# Side-chain preferences of an antibody Fv against a DUF4440 protein

The target is a DUF4440 domain-containing protein from Burkholderiaceae: MKPEFSLLQMRDVWIDAYKYGDIDQLDFVQSAHFIVKRGETILTKQQQLGHIRTRLAANAWRADELNAHDETKDVMEHAEWATISGTGSMRQNGRVLSRFRFLELWLVSDGRWQVAALCYEDAGNREASS

The starting Fv, with its heavy chain (HC) and light chain (LC) each numbered sequentially, is: VH: QVQLQESGPGLVKPSETLSLTCTVSGFSLSSKRLHWVRQAPGKGLEWLGVIYGSGGAYYNTPFTSRLTISVDTSKNQFSLKLSSVTAADTAVYYCARQDVMAFDHWGQGTLVTVSS VL: EIVLTQSPDFQSVTPKEKVTITCRASQSDYGFRHWYQQKPDQSPKLLIKHASELESGIPSRFSGSGSGTDFTLTINSLEAEDAATYYCQQSNLRSSTFGQGTKLEIK

Predicted starting complex, target first:
């Protein structure tokens, strides 16, 4: 099944949805079994979305104060799966607060690219890649 | 049951500011993207802008200098202000909720007439 | 900016006939595609989302297809209650646009 959007277009949807805490859009772009590996911890899709929902309810999810940036990025794309890996930074008002390395696994499912896994190494920060 | 309801004055004088409120129920305002769309009498739908529950707003290009969309989560409301109105701004104004890029729920609409 | 052009602007049709409405985007590629029905003095109603997915509660005589710059709404075996104006939409991350509309009347 040929996806309607390109890999990088769907990644832009994913990053935007995370930035703004758009739970329904995240649920759409993240695969059913999406996981986040942060150091030695694994979070399920439901745990990640639950955390965002809690922060939204507390008015603690501020998109204008949190910016993840790709510093380097390598894309390996195949017909029905892809990896995107590299280094990034978390910034606030232009200042680098932390740096991280990341790996994303993307799969074509239900006619669209969906992110299946995010792995990153960061000093206590939880965030989507880039 | 998701509901959206527009409210505001039905008549606005030229050069003044049109101000509307959309009151929502049945979902969390902070977790959704919300849109304003208008329809001039006998004409098609025209998208005005979107606001994220977190407060970021984006506007259709022709309206960027005159349009402000804002949200008040404590009142379950979001609002539209359109400055310097003319007769061309006479329309039915709708608020709508986005669910995965589609507008799945719409308010009933409110007619605003710009006339001296 | 992207422009959506619908065809036809207006069509008078007989009940039970098949109706096809087309929507053409001025640029290929970016955005989710949807169809809405609007009856006189009513709000728009979502029919088809993501080009071909039927919204819950919409009769199966409605279907959508297409990709790239061209997509279509099909009404198989039209009913009298389907007299309405139909709009295509492209939704992007931070913007949206509608086609000019297609009015269907029943003979």

All structures and binding effects described here, however reasonable they seem, are computed rather than measured.

## Contacts around target Asp16 and Tyr20

The first design carries LC R94S in CDR-L3, where the arginine forms a salt bridge with target Asp16 and lies near the like charge of target Lys19. It ranks far lower than the starting Fv, which remains the parent, the best design so far. The variant cannot be placed reliably on the target. The salt bridge probably matters more than any repulsion from the lysine.

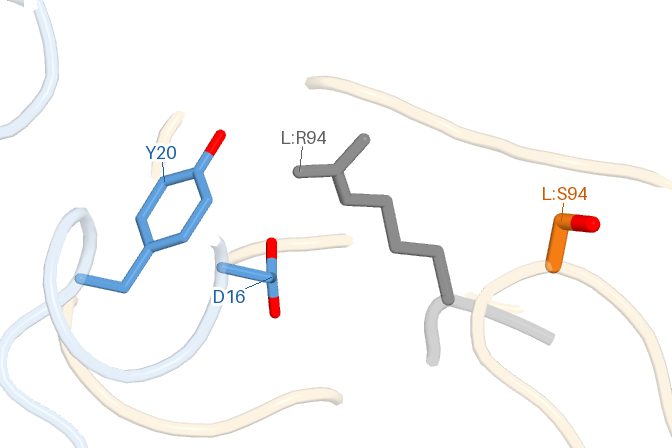
LC R94S is shown with the old side chain in gray, the new one in orange, and target Asp16 and Tyr20 in blue. These views use one predicted model apiece and draw its polar contacts as dashes; the text goes by what most predictions agree on, which may be fewer bonds.

HC Y58G removes a CDR-H2 ring that only grazes target Tyr20. The design comes out behind in the prediction. Glycine makes no stable contact, but so small a loss hardly explains the result; the tyrosine may help hold the loop in shape.

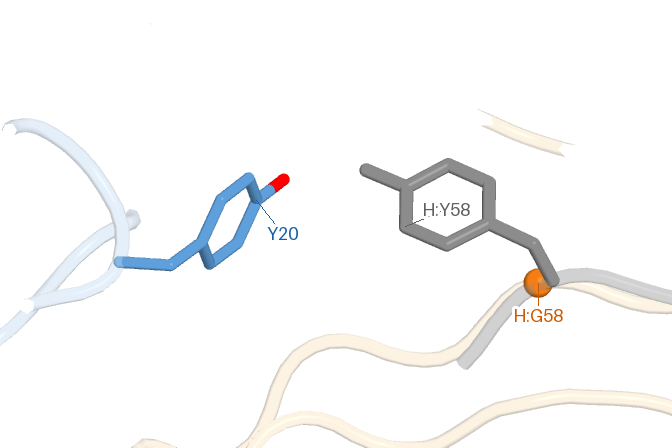
HC Y58G is shown beside target Tyr20.

In CDR-H1, HC R33L replaces an arginine that pairs with both Asp16 and Asp22 of the target. The swap is predicted to be strongly deleterious, and no dependable binding geometry emerges. Leucine offers neither charge nor side-chain hydrogen bonds, so it presumably leaves these carboxylates poorly compensated.

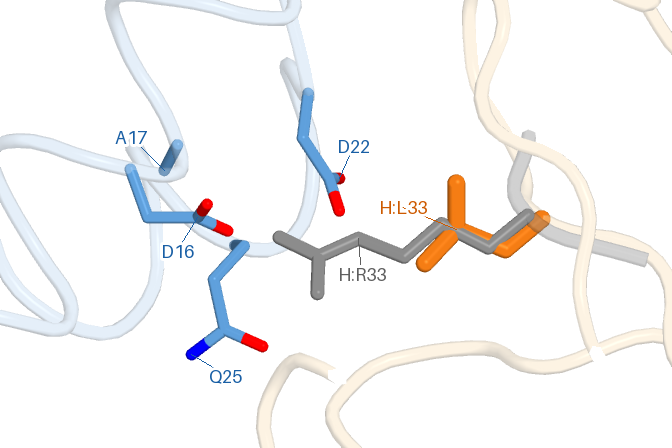
HC R33L is superimposed on the parent's pose, with target Asp16, Ala17, Asp22 and Gln25.

## The heavy-chain face

HC S31G+D99K alters two loops. HC Ser31 in CDR-H1 brushes target Asp22 and Leu56, while HC Asp99 in CDR-H3 sits close to another negative charge, target Asp24. The modelled interface improves greatly, and this design becomes the parent. HC Lys99 packs against target Asp24, and HC Gly31 adds faint contacts with target Tyr20 and Gly21. Relief of charge repulsion is the likeliest explanation, although neither swap is tested alone and the credit cannot be divided.

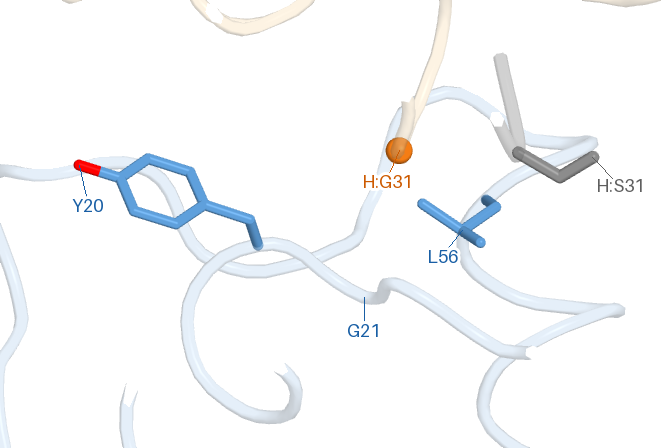
HC S31G is shown with target Tyr20, Gly21 and Leu56.

HC S30A takes the hydroxyl from a CDR-H1 serine in light contact with target Leu56. It is predicted to be neutral and is not kept. Alanine rests more fully against the leucine, but this small hydrophobic contact apparently adds little.

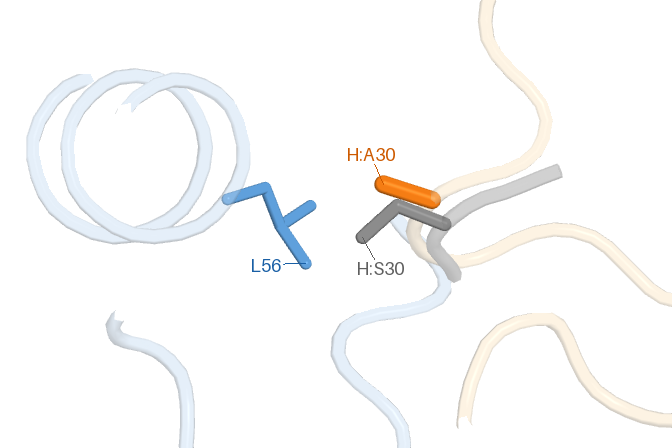
HC S30A is shown next to target Leu56.

HC S54Y puts a large ring in CDR-H2, where serine just reaches target Tyr20. The design ranks level with the parent, so serine stays. The tyrosine lies against target Leu56, Trp61 and Arg62, which suggests that covering more surface here is not enough to help.

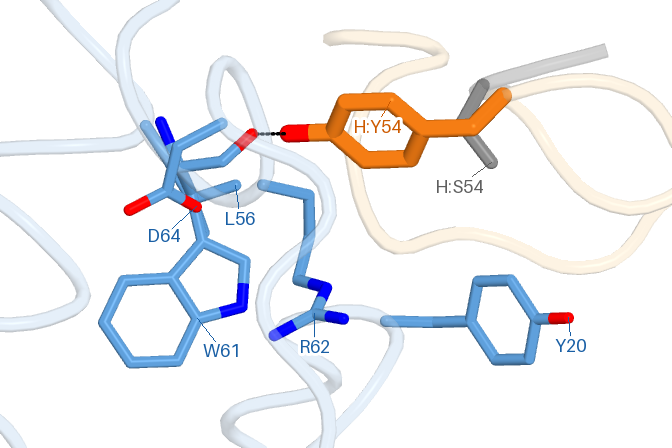
HC S54Y is shown among target Tyr20, Leu56, Trp61, Arg62 and Asp64.

In CDR-H3, HC M101F exchanges a methionine that packs against target Val13 and Gln25. This design comes out ahead in the prediction and is the new parent. Phenylalanine keeps the same partners, so the contacts alone do not account for the gain. A rigid ring may fill the space between these helical residues better than a flexible chain does.

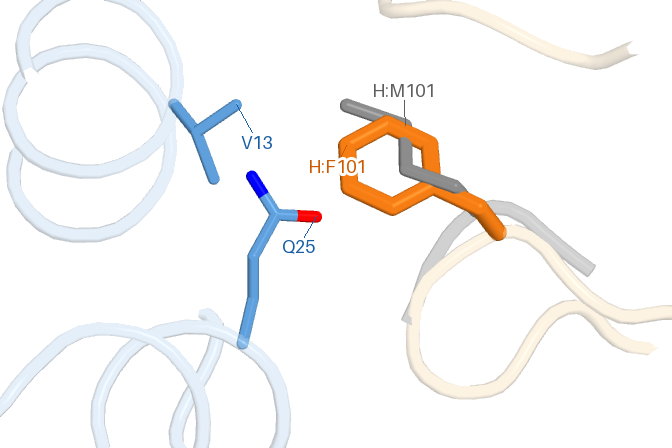
HC M101F is shown with target Val13 and Gln25.

## Both chains along the target's N-terminal region

LC A51L enlarges a CDR-L2 residue that skims target Glu4. The ranking is essentially unchanged, and alanine is retained. Leucine makes the same marginal contact, as might be expected of a hydrophobic group beside a charged residue at the rim.

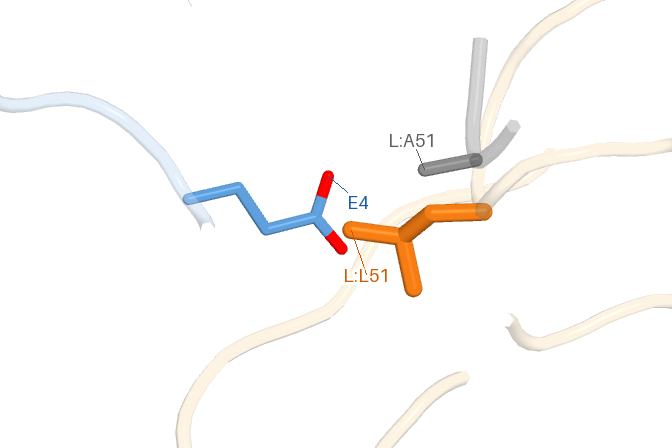
LC A51L is shown near target Glu4.

The next design, HC R33N+LC G31N, puts asparagine into both CDR-H1 and CDR-L1. In the parent, HC Arg33 forms a salt bridge with target Asp16, and LC Gly31 lightly touches target Phe5. The modelled interface deteriorates sharply, and both swaps are dropped. HC Asn33 only grazes target Asp22, while LC Asn31 keeps the faint contact with target Phe5. Elsewhere, HC Tyr58 settles against target Tyr20 and LC Leu93 loses its packing with target Asp12. Loss of the salt bridge is the probable cause, in line with HC R33L, though the LC swap may contribute.

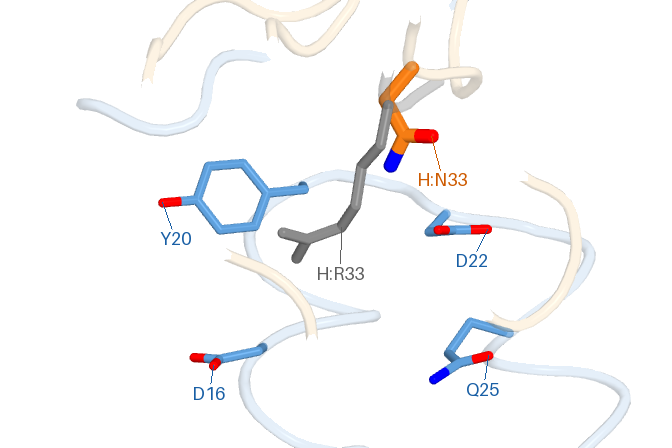
HC R33N is shown with target Asp16, Tyr20, Asp22 and Gln25.

HC S54N returns to the CDR-H2 serine, here in slight contact with target Tyr20 and Ala63. The prediction puts it neither ahead nor behind, and the parent stands. Asparagine hydrogen-bonds to the backbone of target Tyr20 and Trp61. These bonds may simply replace ones that the same groups would make with water.

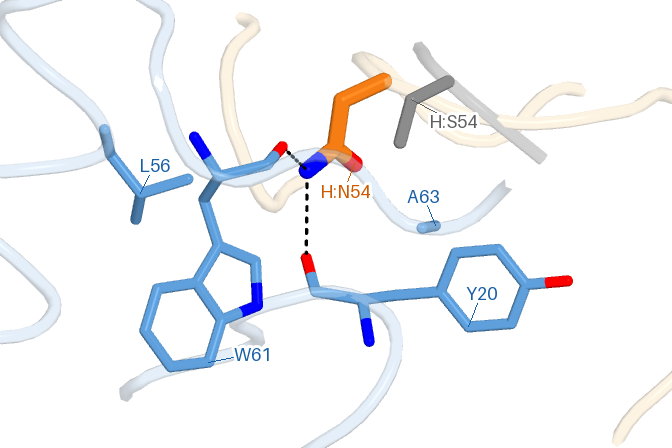
HC S54N is shown with target Tyr20, Leu56, Trp61 and Ala63.

HC F101D+LC L93R introduces charges at two hydrophobic positions. HC Phe101 lies against target Val13 and Gln25, and LC Leu93, in CDR-L3, against target Asp12, Val13 and Asp16. The design ranks far lower and is set aside. HC Asp101 scarcely reaches target Gln25 and Phe28, while LC Arg93 packs against target Asp12 and Asp16 without forming a salt bridge. Target Asp16 also loses its bridge to HC Arg33 and gains a hydrogen bond from HC Tyr52. Both swapped positions give up packing with target Val13, which suggests that it needs nonpolar cover, but neither swap can be blamed alone.

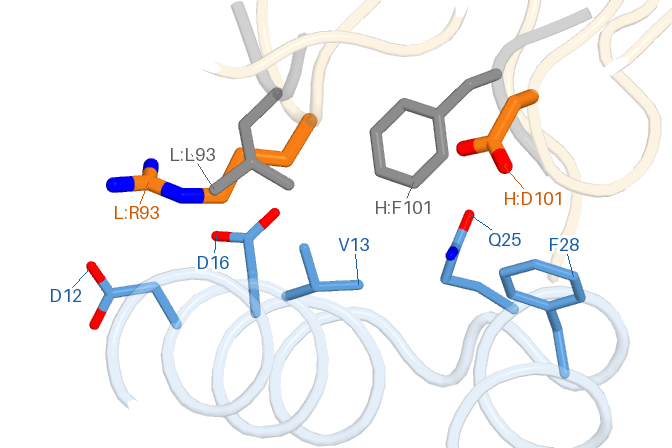
HC F101D+LC L93R is shown with target Asp12, Val13, Asp16, Gln25 and Phe28.

## The target's aromatic residues and neighbouring acids

HC G56D adds a side chain at a CDR-H2 position with no consistent target contact. The swap is predicted to be beneficial and is carried into the parent. The aspartate both hydrogen-bonds to target Tyr20 and packs against it, and HC Ser54 now packs there too. A carboxylate is a good acceptor for a phenolic hydroxyl, so it plausibly helps seat the loop against this ring.

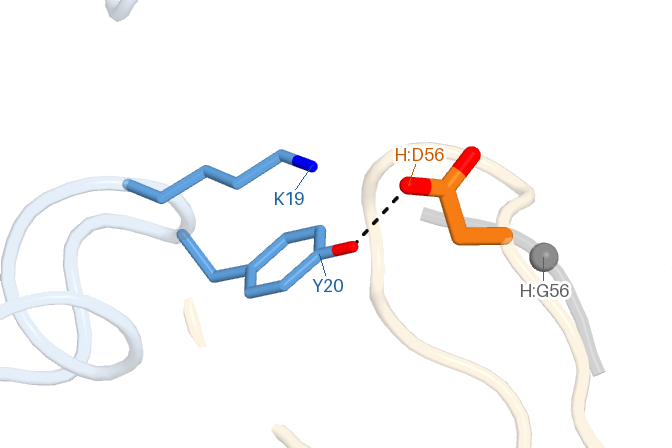
HC G56D is shown beside target Lys19 and Tyr20.

In CDR-L1, LC F32M replaces a ring that rests against target Phe5 and Phe28. The design ranks about equal to the parent and is not adopted. Methionine keeps both partners and reaches target Glu4. HC Tyr52 gains packing and a hydrogen bond with target Asp16, and HC Phe101 meets target Phe5, while HC Arg33 loses its hydrogen bond to target Gln25. With these shifts, a nonaromatic hydrophobic side chain seems to serve equally well.

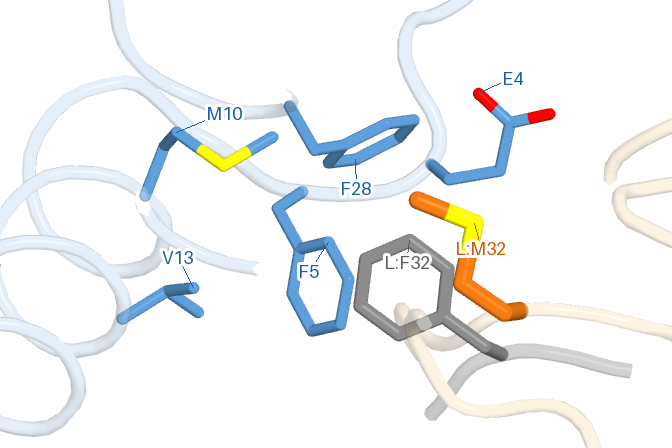
LC F32M is shown with target Glu4, Phe5, Met10, Val13 and Phe28.

HC R33K exchanges the arginine that now forms salt bridges with target Asp16 and Asp22, packs against the latter, and hydrogen-bonds to target Gln25. The predicted effect is neutral, and arginine stays. Lysine loses the packing but preserves the bridges and the hydrogen bond. Set beside the leucine and asparagine designs, this points to positive charge on a long side chain as the essential feature.

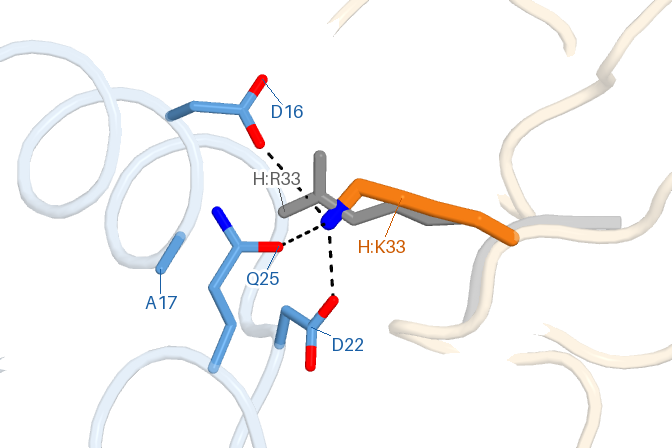
HC R33K is shown with target Asp16, Ala17, Asp22 and Gln25.

HC V100L lengthens a CDR-H3 residue lying against target Asp24 and Phe28. The modelled interface deteriorates, so valine is kept. Leucine touches the same residues, leaving the result unexplained by contacts. The site may suit the smaller, β-branched shape of valine.

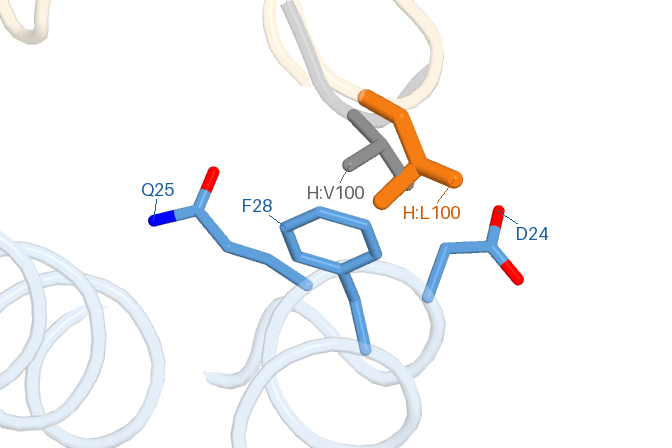
HC V100L is shown with target Asp24, Gln25 and Phe28.

HC S54Y recurs on the parent containing HC Asp56, in which the serine packs against target Tyr20. It again ranks about the same and is not retained. This time the ring only brushes target Trp61, Arg62 and Ala63. Serine, asparagine and tyrosine fare alike despite different contacts, so the position appears permissive.

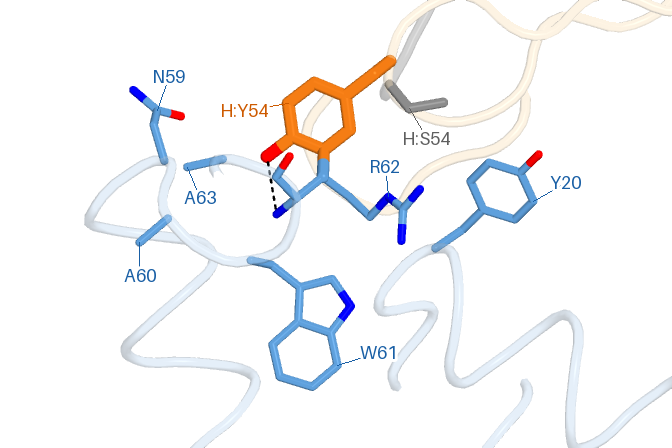
HC S54Y is shown with target Tyr20 and the stretch from Asn59 to Ala63.

HC Y52F removes the hydroxyl from a CDR-H2 ring packed against target Tyr20. The swap is predicted to be neutral, and the parent is unchanged. Phenylalanine preserves the packing, while LC Arg94 comes close to the like charge of target Lys19. The hydroxyl seems dispensable, consistent with a hydrogen bond from HC Tyr52 to target Asp16 that appears in only some models.

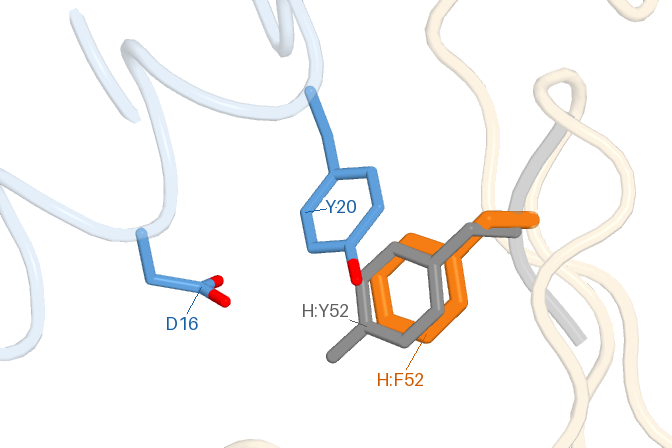
HC Y52F is shown with target Asp16 and Tyr20.

## The interface as a whole

The best design, HC S31G+G56D+D99K+M101F, ranks far higher than the starting Fv and has a confidently predicted interface. Its sequence is: VH: QVQLQESGPGLVKPSETLSLTCTVSGFSLSGKRLHWVRQAPGKGLEWLGVIYGSGDAYYNTPFTSRLTISVDTSKNQFSLKLSSVTAADTAVYYCARQKVFAFDHWGQGTLVTVSS VL: EIVLTQSPDFQSVTPKEKVTITCRASQSDYGFRHWYQQKPDQSPKLLIKHASELESGIPSRFSGSGSGTDFTLTINSLEAEDAATYYCQQSNLRSSTFGQGTKLEIK

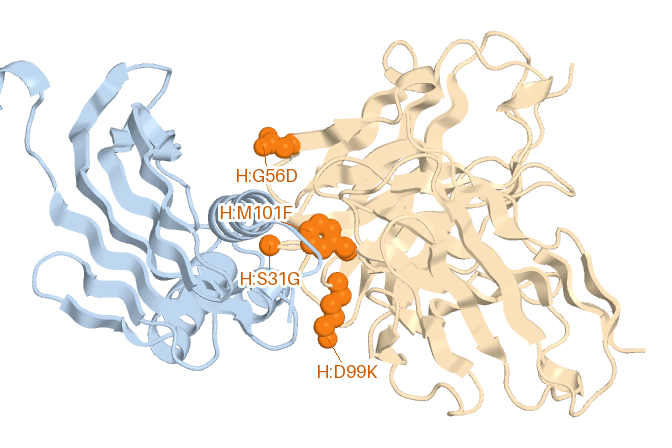
The whole complex is shown with the target in pale blue, the Fv in pale orange, and side chains that differ from the start as orange spheres.

The predictions favor a binder that meets the target's acidic patch with positive charge. That means arginine or lysine at HC 33 for target Asp16 and Asp22, and arginine at LC 94 for target Asp16. They also favor lysine over aspartate at HC 99, beside target Asp24, although this is seen only together with HC Gly31.

Around these charges, they favor well-fitted hydrophobic side chains. HC Phe101 and LC Leu93 cover target Val13, HC Val100 joins LC His50 against target Phe28, and phenylalanine or methionine at LC 32 spans target Phe5 and Phe28. Target Tyr20 is best served by aspartate at HC 56, alongside tyrosine or phenylalanine at HC 52.

The changes to avoid, on these predictions, are removing the charge at HC 33 or LC 94, introducing charges at HC 101 and LC 93 together, enlarging HC Val100 to leucine, and reducing HC Tyr58 to glycine. The swaps tried at HC 30, HC 54 and LC 51 are tolerated but bring no predicted gain, even when they add contacts.